# Design review: a nanobody against a Rothia NIPSNAP domain-containing protein

The surface that the nanobody covered on this NIPSNAP domain-containing protein from Rothia spanned several strands, the neighbouring helices and their loops. It combined aromatic and aliphatic side chains with many acidic ones. All structures and outcomes described here were computed rather than measured, and real binding may differ.

Target sequence: MQVELTRFRVRKGQEERAVEWMHFLRQNMDAVEQTLAPEKMYVETIFSEVRDGHMYLYWYSVQEQGAQPVEESEYRVDKEHLRFWREVIDPTFPGEDLTMEVLMMLPDVRKVASG

Starting nanobody: EVQLLESGGGLVQAGDSLRLSCAASGRTFSVITMGWFRQAPGKEREFVAAIRWSSGNTYYADSVKGRFTISRDNAKNTVYLQMNSLKPEDTAIYYCAAGNVAGFGVPRREEFVDYWGQGTQVTVSS

Predicted structure:
Amino acid sequence: MQVELTRFRVRKGQEERAVEWMHFLRQNMDAVEQTLAPEKMYVETIFSEVRDGHMYLYWYSVQEQGAQPVEESEYRVDKEHLRFWREVIDPTFPGEDLTMEVLMMLPDVRKVASG
Amino acid sequence: EVQLLESGGGLVQAGDSLRLSCAASGRTFSVITMGWFRQAPGKEREFVAAIRWSSGNTYYADSVKGRFTISRDNAKNTVYLQMNSLKPEDTAIYYCAAGNVAGFGVPRREEFVDYWGQGTQVTVSS
């Protein structure tokens, strides 16, 4: 099981577009879920904050190690997601992986992720 | 802008081993994931392996799991693909790939690759 948390900075002036992006994901959740299952992406969560005049997006994921590659996706949601990413995320600010120190999980949740 | 340079391809026999290298240069600090795709003649390009730059978490296609190992040397901005127990069906052009996109099963999707190498040929004879 692989757990990742990555911080990205939103381009100045694209903050409203970032909010539209999150609305797009919420409105298309059925399509999003279709892309997660083949990847064995058990959890994907996006957090945001505004700090010192910059908006940041935090990408948290829990995925099975060695998950199968997804067949080439024709899902419109993947194409729209990538378009939003390229418009919104500041490529001059390094995406930063945060260290996972401890994962605490009840046994019942572990059984579902393992099974 | 990031440039990727593959090396290490060649002609080998089934059962042999081969090690590919991919050196990254330019604005490499924006790269989150590096990896390898391959394209056999007449087929679509497919995912092989990937590694997260900071965490070192690795991902493999089922067809190569247990035979191939991806690793990294962050000081040299280089990833390696150690290919053991090669089979004729591993014959392909191997492309180094890099990206800074998260979500939806990145890094295993071609659509999320930001930078490609020129490719290096691997040929496995029976």
């Amino acid at each position: 099981m692989q757990v990742e948390l990555t911080r990205f900075r939103v381009r100045k002036g694209q903050e409203e577009r970032a909010v539209e992006w999150m609305h797009f994901l919420r409105q298309n959740m059925d399509a999003v879920e279709q892309t997660l299952a083949p990847e064995k992406m058990y959890v994907e969560t996006i957090f945001s904050e505004v700090r010192d005049g910059h908006m940041y997006l935090y990408w948290y994921s829990v995925q099975e190690q060695g998950a199968q590659p997804v067949e080439e996706s024709e899902y419109r949601v993947d194409k729209e997601h990538l378009r939003f990413w390229r418009e919104v995320i500041d490529p001059t600010f390094p995406g930063e992986d945060l260290t996972m120190e401890v994962l605490m999980m009840l046994p019942d949740v572990r059984k579902v992720a393992s099974g | 802008e990031v440039q990727l340079l593959e090396s290490g391809g060649g002609l080998v026999q089934a059962g042999d081993s081969l090690r590919l290298s991919c050196a990254a240069s330019g604005r490499t600090f924006s790269v989150i994931t590096m990896g390898w795709f391959r394209q056999a003649p007449g087929k679509e390009r497919e995912f092989v392996a990937a590694i997260r730059w900071s965490s070192g978490n690795t991902y493999y296609a089922d067809s190569v799991k247990g035979r191939f190992t991806i690793s990294r040397d962050n000081a040299k901005n280089t990833v390696y693909l150690q290919m053991n127990s090669l089979k004729p069906e591993d014959t392909a052009i191997y492309y180094c790939a890099a990206g800074n996109v998260a979500g939806f099963g990145v890094p295993r999707r071609e659509e999320f690759v930001d930078y490609w190498g020129q490719g290096t040929q691997v040929t496995v004879s029976s």

## Round 1: Phe29→His, Tyr59→Ser and Gly105→Asp

In the binder, Phe29 of CDR1 rested against target Pro94. Tyr59 of CDR2 lay against target Gln2 and Gln63 and hydrogen-bonded to Glu4, while Gly105 of CDR3 grazed target Glu39, Met41 and Gln63.

With these edits, recognition of the target was predicted to deteriorate. No reliable pose emerged. Shortening residue 59 or adding an acid near target Glu39 may have hurt, but the effects could not be separated.

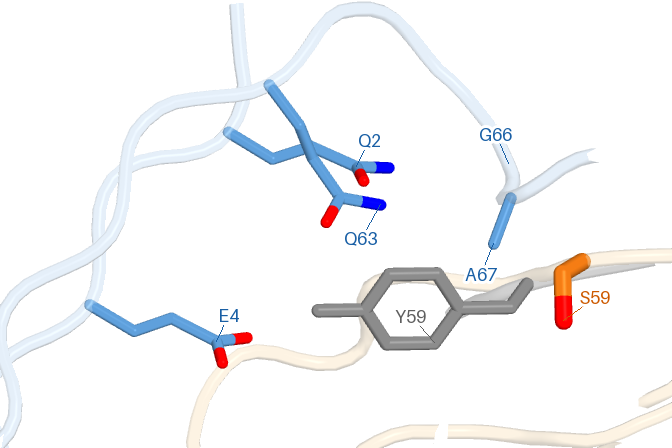
Tyr59→Ser, with the old side chain in gray, the new one in orange, and target residues including Gln2, Glu4 and Gln63 in blue. Only one of the repeated predictions is pictured each time, with dashes for its possible hydrogen bonds; a bond that most other predictions lack is treated as absent in the text.

## Round 2: Thr58→Ser, Tyr59→Asn and Val113→Glu

The backbone of binder Thr58 hydrogen-bonded to target Gln2, beside Tyr59 and its contacts with target Gln2, Glu4 and Gln63. Val113 in CDR3 brushed target Arg86.

Predicted affinity was reduced, and the starting design stayed. The binder could not be placed with confidence. A shorter residue 59 was again a suspect, though an unproven one.

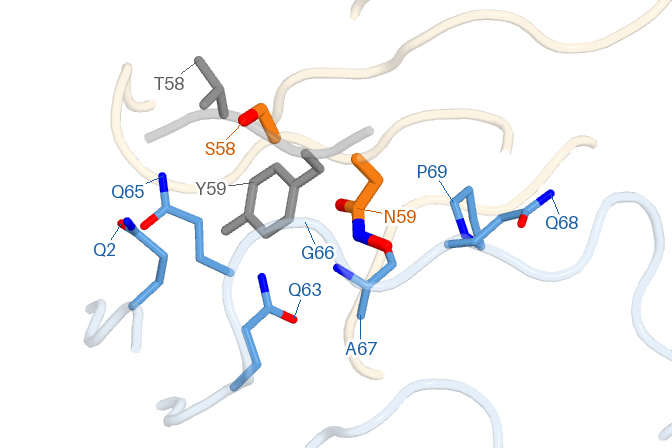
Tyr59→Asn and Thr58→Ser beside target Gln2, Gln63 and Gln65.

## Round 3: Ser54→Val

Ser54 in the binder's CDR2 sat against target Asp97. The edit was expected to leave the nanobody binding about as tightly, and it was not kept. Valine touched the same aspartate, suggesting that extra nonpolar bulk had little to gain there.

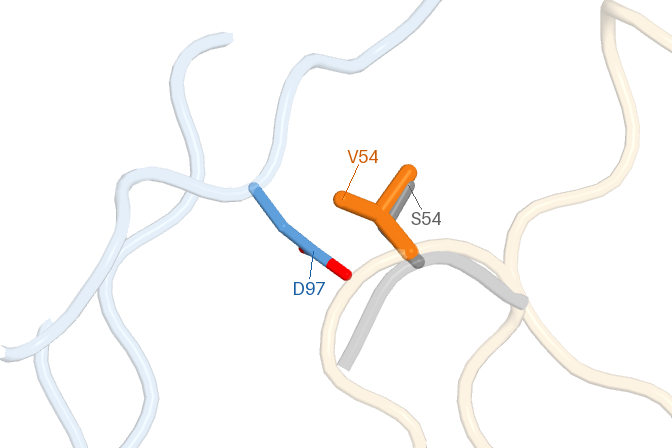
Ser54→Val beside target Asp97.

## Round 4: Arg52→Phe and Tyr59→Glu

Arg52 in the binder's CDR2 formed salt bridges with target Glu4 and Asp97 and a hydrogen bond with Thr6. Binder Tyr59 also bonded to target Glu4.

Modelled recognition fell below that of the starting design, and no dependable pose was found. Removing a positive charge and adding a negative one probably suited this acidic patch poorly.

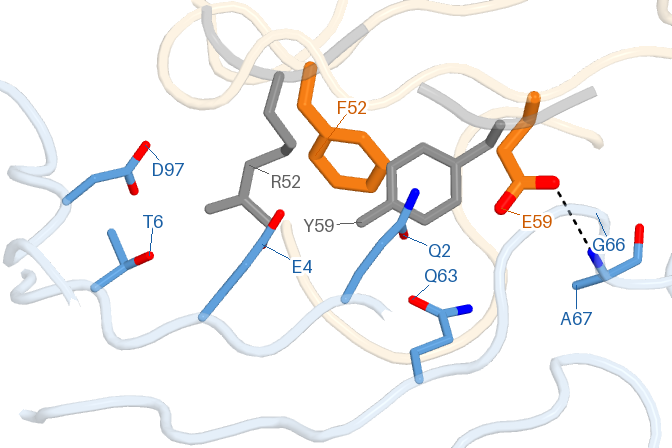
Tyr59→Glu and Arg52→Phe near target Glu4, Thr6, Gln63 and Asp97.

## Round 5: Ile32→Leu and Ala102→Ile

Ile32 in the binder's CDR1 touched target Phe8. Ala102 in CDR3 sat among target Phe8, Trp59 and Trp85, with its backbone hydrogen-bonded to His81.

Computed affinity improved, making this the best design so far. Leu32 reached target Thr6 and Gly95 as well as Phe8, and Ile102 kept all of alanine's partners. The larger side chain plausibly filled the aromatic pocket better, although either edit could have supplied the gain.

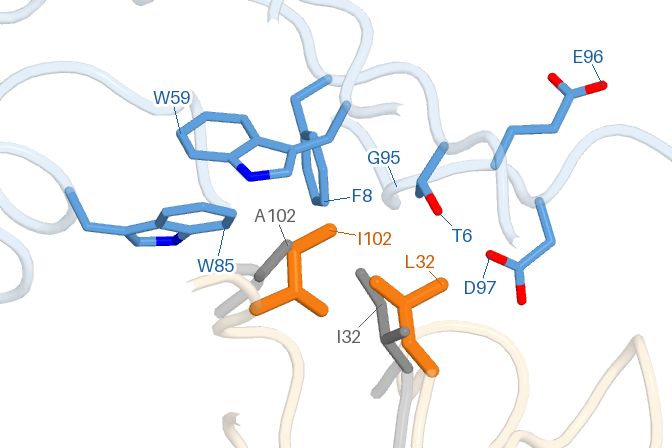
Ala102→Ile and Ile32→Leu among target Thr6, Phe8, Trp59, Trp85 and Gly95.

## Round 6: Phe29→Ala, Phe104→Leu, Gly105→Ser and Val106→Tyr

Binder Phe29 now only grazed target Pro94. In CDR3, Phe104 nestled against target Leu25, Val32, Val77 and His81, with a backbone hydrogen bond to Glu44. Binder Gly105 made only glancing contacts, and Val106 had no steady partner.

The edited nanobody was predicted to bind more tightly, and all four edits were carried forward. Leu104 kept phenylalanine's contacts and added target Thr35. Ser105 touched target Val70 and hydrogen-bonded to Glu74 and Asp78, while Ala29 and Tyr106 hardly met the target. Binder framework residue Asp62 also gained contacts with target Gly66 and Ala67. The new hydroxyl at 105, a good donor for carboxylates, may have contributed, but no edit was tested alone.

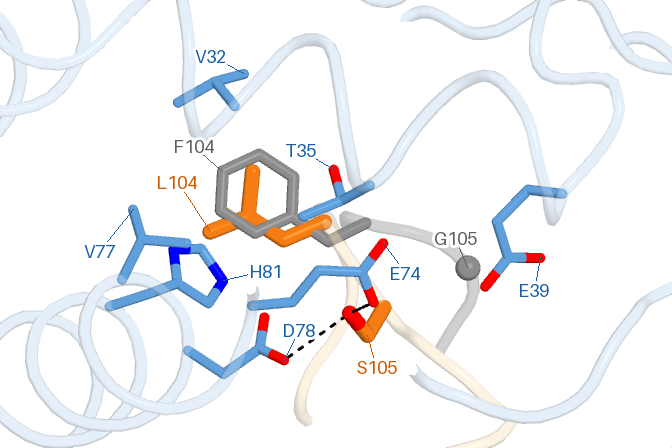
Phe104→Leu and Gly105→Ser among target Val32, Thr35, Glu74, Asp78 and His81.

## Round 7: Trp53→Leu, Ser55→Ile and Thr58→Tyr

Within the binder's CDR2, Trp53 had no lasting contact, Ser55 hydrogen-bonded to target Glu4, and the Thr58 backbone now bonded to target Gln65.

Recognition was expected to improve, and this became the best design so far. Leu53 remained unengaged, and Ile55 leaned on target Asp97. Tyr58 lay against target Gln65, with its backbone bonded to both Gln2 and Gln65. Broader packing may have outweighed the loss of serine's hydrogen bond.

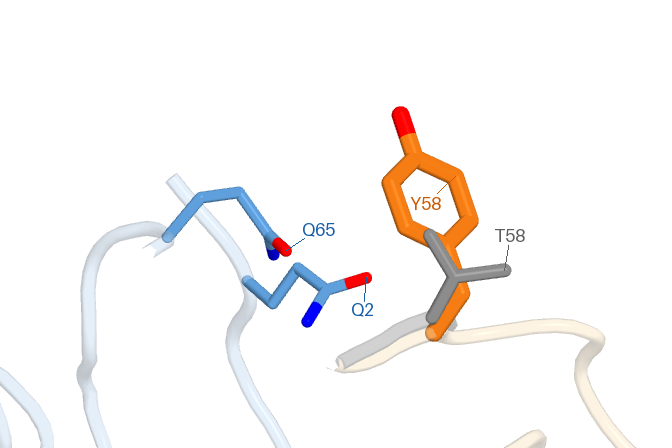
Thr58→Tyr beside target Gln2 and Gln65.

## Round 8: Ile55→Val, Asn57→Ser and Leu104→Pro

Binder Ile55 touched target Asp97, and Asn57, also in CDR2, lay against target Gln2 and hydrogen-bonded to Glu4. Leu104 occupied the largely nonpolar patch on the target's helices, its backbone bonded to target Glu44.

Predicted affinity dropped sharply, and the edits were discarded. There was no trustworthy pose to inspect. Proline lacks an amide hydrogen and restricts the backbone, so it may have disrupted CDR3, though the shortened CDR2 residues could also have mattered.

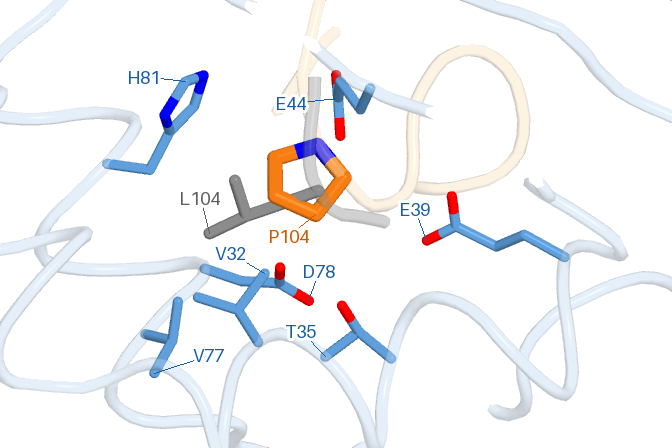
Leu104→Pro near target Val32, Glu44, Val77 and His81.

## Round 9: Tyr59→Arg

Binder Tyr59 hydrogen-bonded to target Glu4 and rested on Gln63. The edit left the nanobody binding more tightly in the prediction, and it was kept.

Arg59 hydrogen-bonded to the backbone of target Glu39, Glu64 and Gly66 and lay along Gln63 and Gln65. Binder Arg108 gained contacts with target Glu39 and Pro69, while Ser105 lost its bond to target Glu74. Arginine's reach and multiple donors probably suited the loop carbonyls, a combination that serine, asparagine and glutamate lacked.

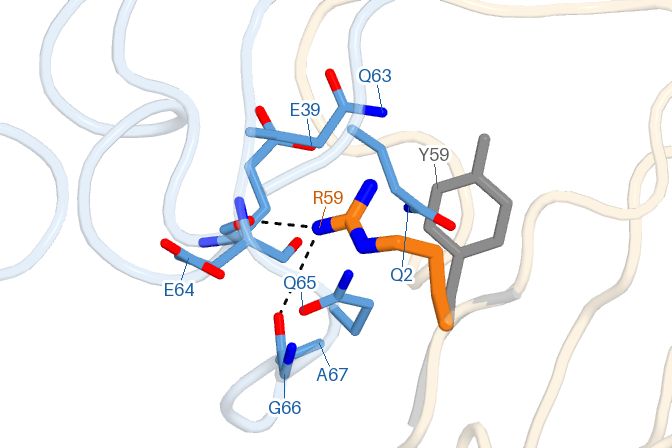
Tyr59→Arg among target Glu39, Gln63, Glu64, Gln65 and Gly66.

## Round 10: Ser105→Arg

Binder Ser105 hydrogen-bonded to target Asp78 through both its backbone and its side chain. With arginine there, recognition was predicted to deteriorate greatly, so serine stayed.

Arg105 touched target Glu39 and formed a salt bridge with Asp78, but serine's bonds disappeared, as did the bond from binder Arg108 to target Thr35. The site probably had too little room for arginine despite its complementary charge.

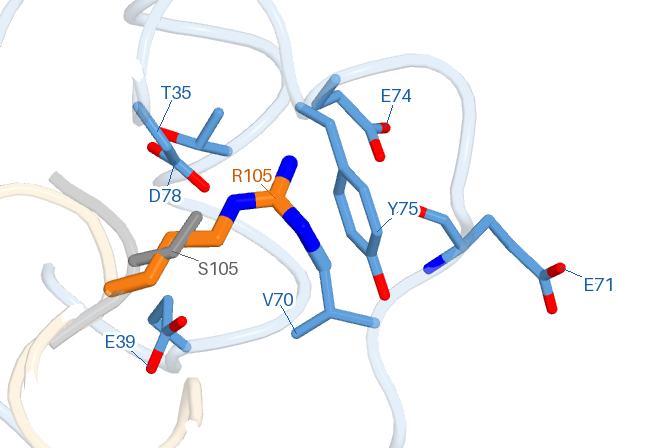
Ser105→Arg near target Thr35, Glu39, Glu74 and Asp78.

## Round 11: Arg52→Asn

Binder Arg52 still bridged target Glu4 and Asp97 and hydrogen-bonded to Thr6. Computed affinity after the edit was greatly reduced, and arginine was retained.

No convincing pose remained. Asparagine, short and neutral, presumably could not span the two acids, and like the phenylalanine tried earlier it could form no salt bridge.

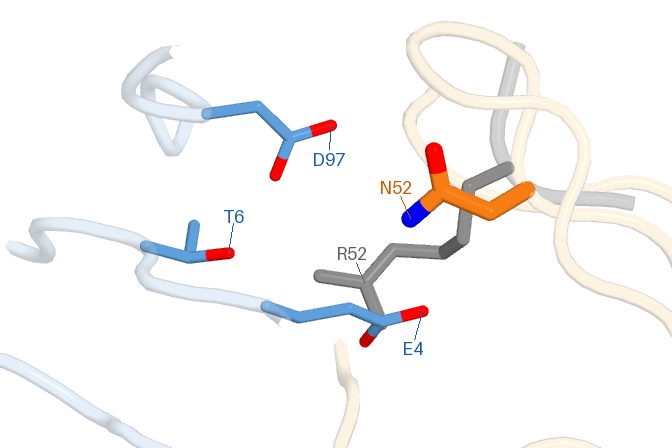
Arg52→Asn beside target Glu4, Thr6 and Asp97.

## Round 12: Tyr58→Val, Gly103→Ser, Arg108→Glu and Glu111→Asp

Binder Tyr58 contacted target Gln2 and Gln65. In CDR3, Gly103 and Glu111 only skimmed the target. Arg108, in the same loop, bonded to the backbone of target Thr35, Gln68 and Pro69, paired with Glu74, and lay against Pro38, Glu39, Ala67 and Val70.

The nanobody was expected to bind far less tightly, and none of the edits was kept. The pose shifted, leaving Val58 and Glu108 scarcely in contact. Ser103 bonded to target Asp78, and Asp111 met target Lys79 and Arg86. Charge reversal at 108 beside the target's acids was a likely cause, though it was not isolated.

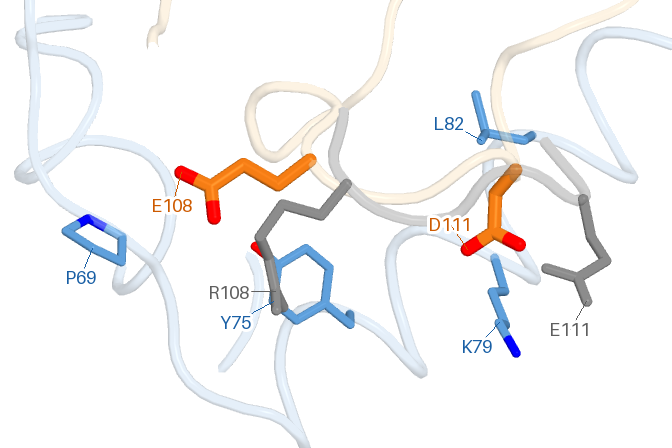
Arg108→Glu and Glu111→Asp near target Pro69, Tyr75, Lys79 and Leu82, with the old binder laid onto the new pose.

## Round 13: Ser54→Lys, Ser105→His and Arg109→Val

Binder Ser54 and Ser105 hydrogen-bonded to target Asp97 and Asp78, respectively. Arg109 in CDR3 lay on target Val70 and Tyr75 and formed a salt bridge with Asp78.

Modelled recognition deteriorated severely, leaving the best design so far unchanged. Lys54 touched target Asp97 without a salt bridge, His105 bonded to target Glu39 and kept a backbone bond to Asp78, and Val109 had no steady contact. The lost charge pair at 109 and crowding at 105 could both have contributed.

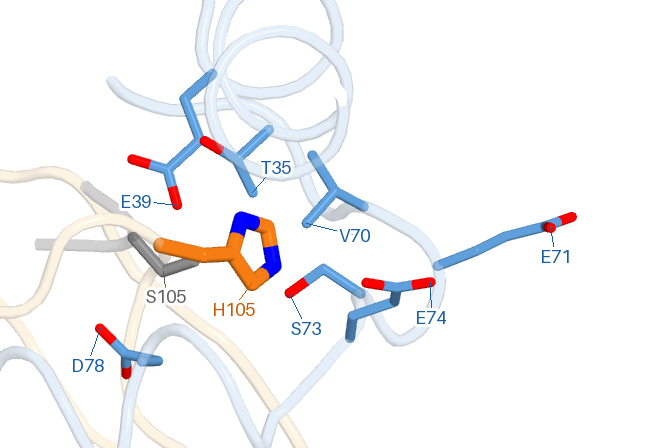
Ser105→His among target Thr35, Glu39, Val70 and Asp78.

## Round 14: Phe112→Ile

Phe112 in the binder's CDR3 covered Asp78, His81 and Leu82 on a target helix. Predicted affinity fell steeply, and the edit was dropped.

Ile112 reached only target Leu82, and binder Ser105 lost its backbone bond to target Asp78. The broad ring probably both spanned the helix and supported the surrounding loop.

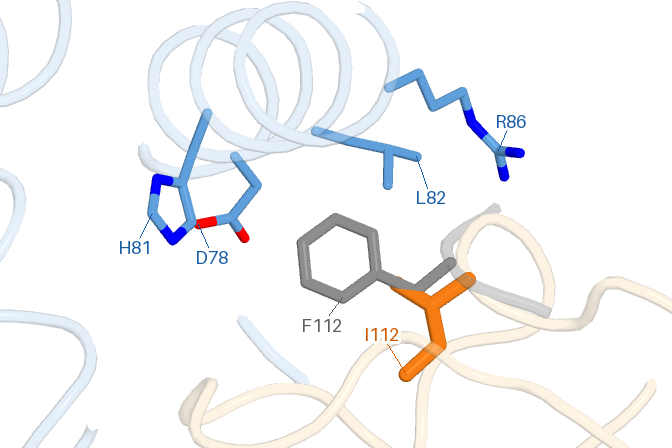
Phe112→Ile beside target Asp78, His81 and Leu82.

## Round 15: Ile102→Gly and Glu111→Asp

Binder Ile102 sat among target Phe8, Trp59 and Trp85 with its backbone bonded to His81, while Glu111 brushed target Tyr75, Leu82 and Arg86.

The edits left the nanobody binding much less tightly in the prediction and were set aside. Gly102 only grazed target Phe8 and Trp85, and binder Ser105 lost its bonds to target Asp78. Asp111 gained hydrogen bonds to target Tyr75 and Arg86, so the emptied aromatic pocket seemed the likelier cause.

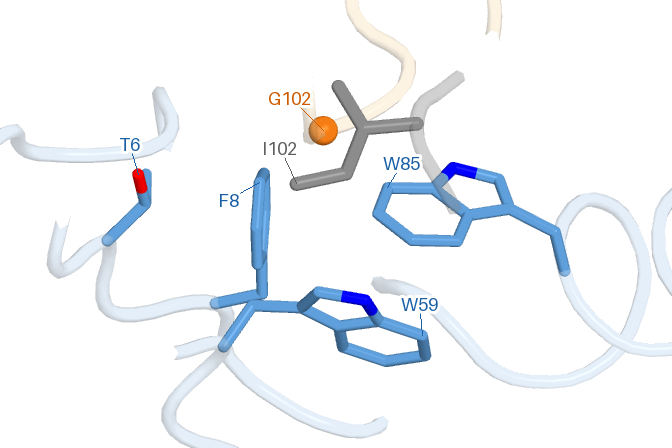
Ile102→Gly among target Thr6, Phe8, Trp59 and Trp85.

## The final design

The best design overall came from round 9 and was predicted to bind far better than the start. It carried Phe29→Ala, Ile32→Leu, Trp53→Leu, Ser55→Ile, Thr58→Tyr, Tyr59→Arg, Ala102→Ile, Phe104→Leu, Gly105→Ser and Val106→Tyr.

Final nanobody: EVQLLESGGGLVQAGDSLRLSCAASGRTASVLTMGWFRQAPGKEREFVAAIRLSIGNYRYADSVKGRFTISRDNAKNTVYLQMNSLKPEDTAIYYCAAGNVIGLSYPRREEFVDYWGQGTQVTVSS

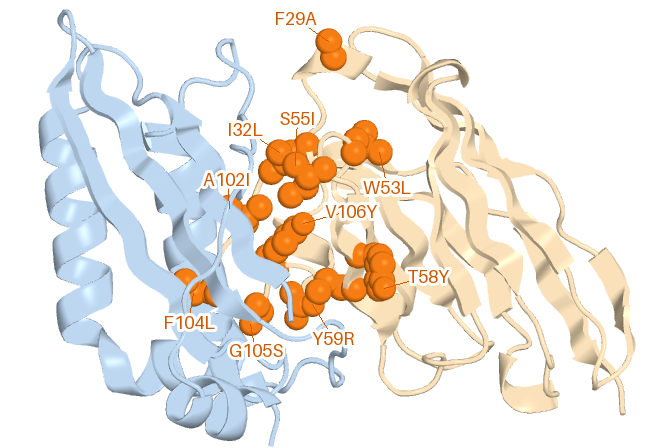
The final complex, with the target in pale blue, the binder in pale orange, and side chains that differ from the start as orange spheres.

## What this target wants from a binder

The predictions favored well-placed arginines on the binder. Single edits supported Arg52, between target Glu4 and Asp97, and Arg59, against the target's loop backbone. Arg108 and Arg109, paired with target Glu74 and Asp78, also appeared important, although they were changed only alongside other residues.

For packing, the predictions favored the binder's Phe112 ring across target His81 and Leu82. Combined edits pointed to aliphatic side chains elsewhere: Ile102 in the aromatic pocket, Leu32 on target Phe8, and Leu104 against target Val32, Val77 and His81. Binder position 105 fared best with serine, a small hydrogen-bond donor for target Asp78.

The clearest changes to avoid were losing the long cation at binder position 52, removing the ring at 112 and putting a bulky residue at 105, even a positively charged one. With less certainty, the predictions also disfavored short or acidic residues at 59, acids at 105 or 108, glycine at 102 and proline at 104.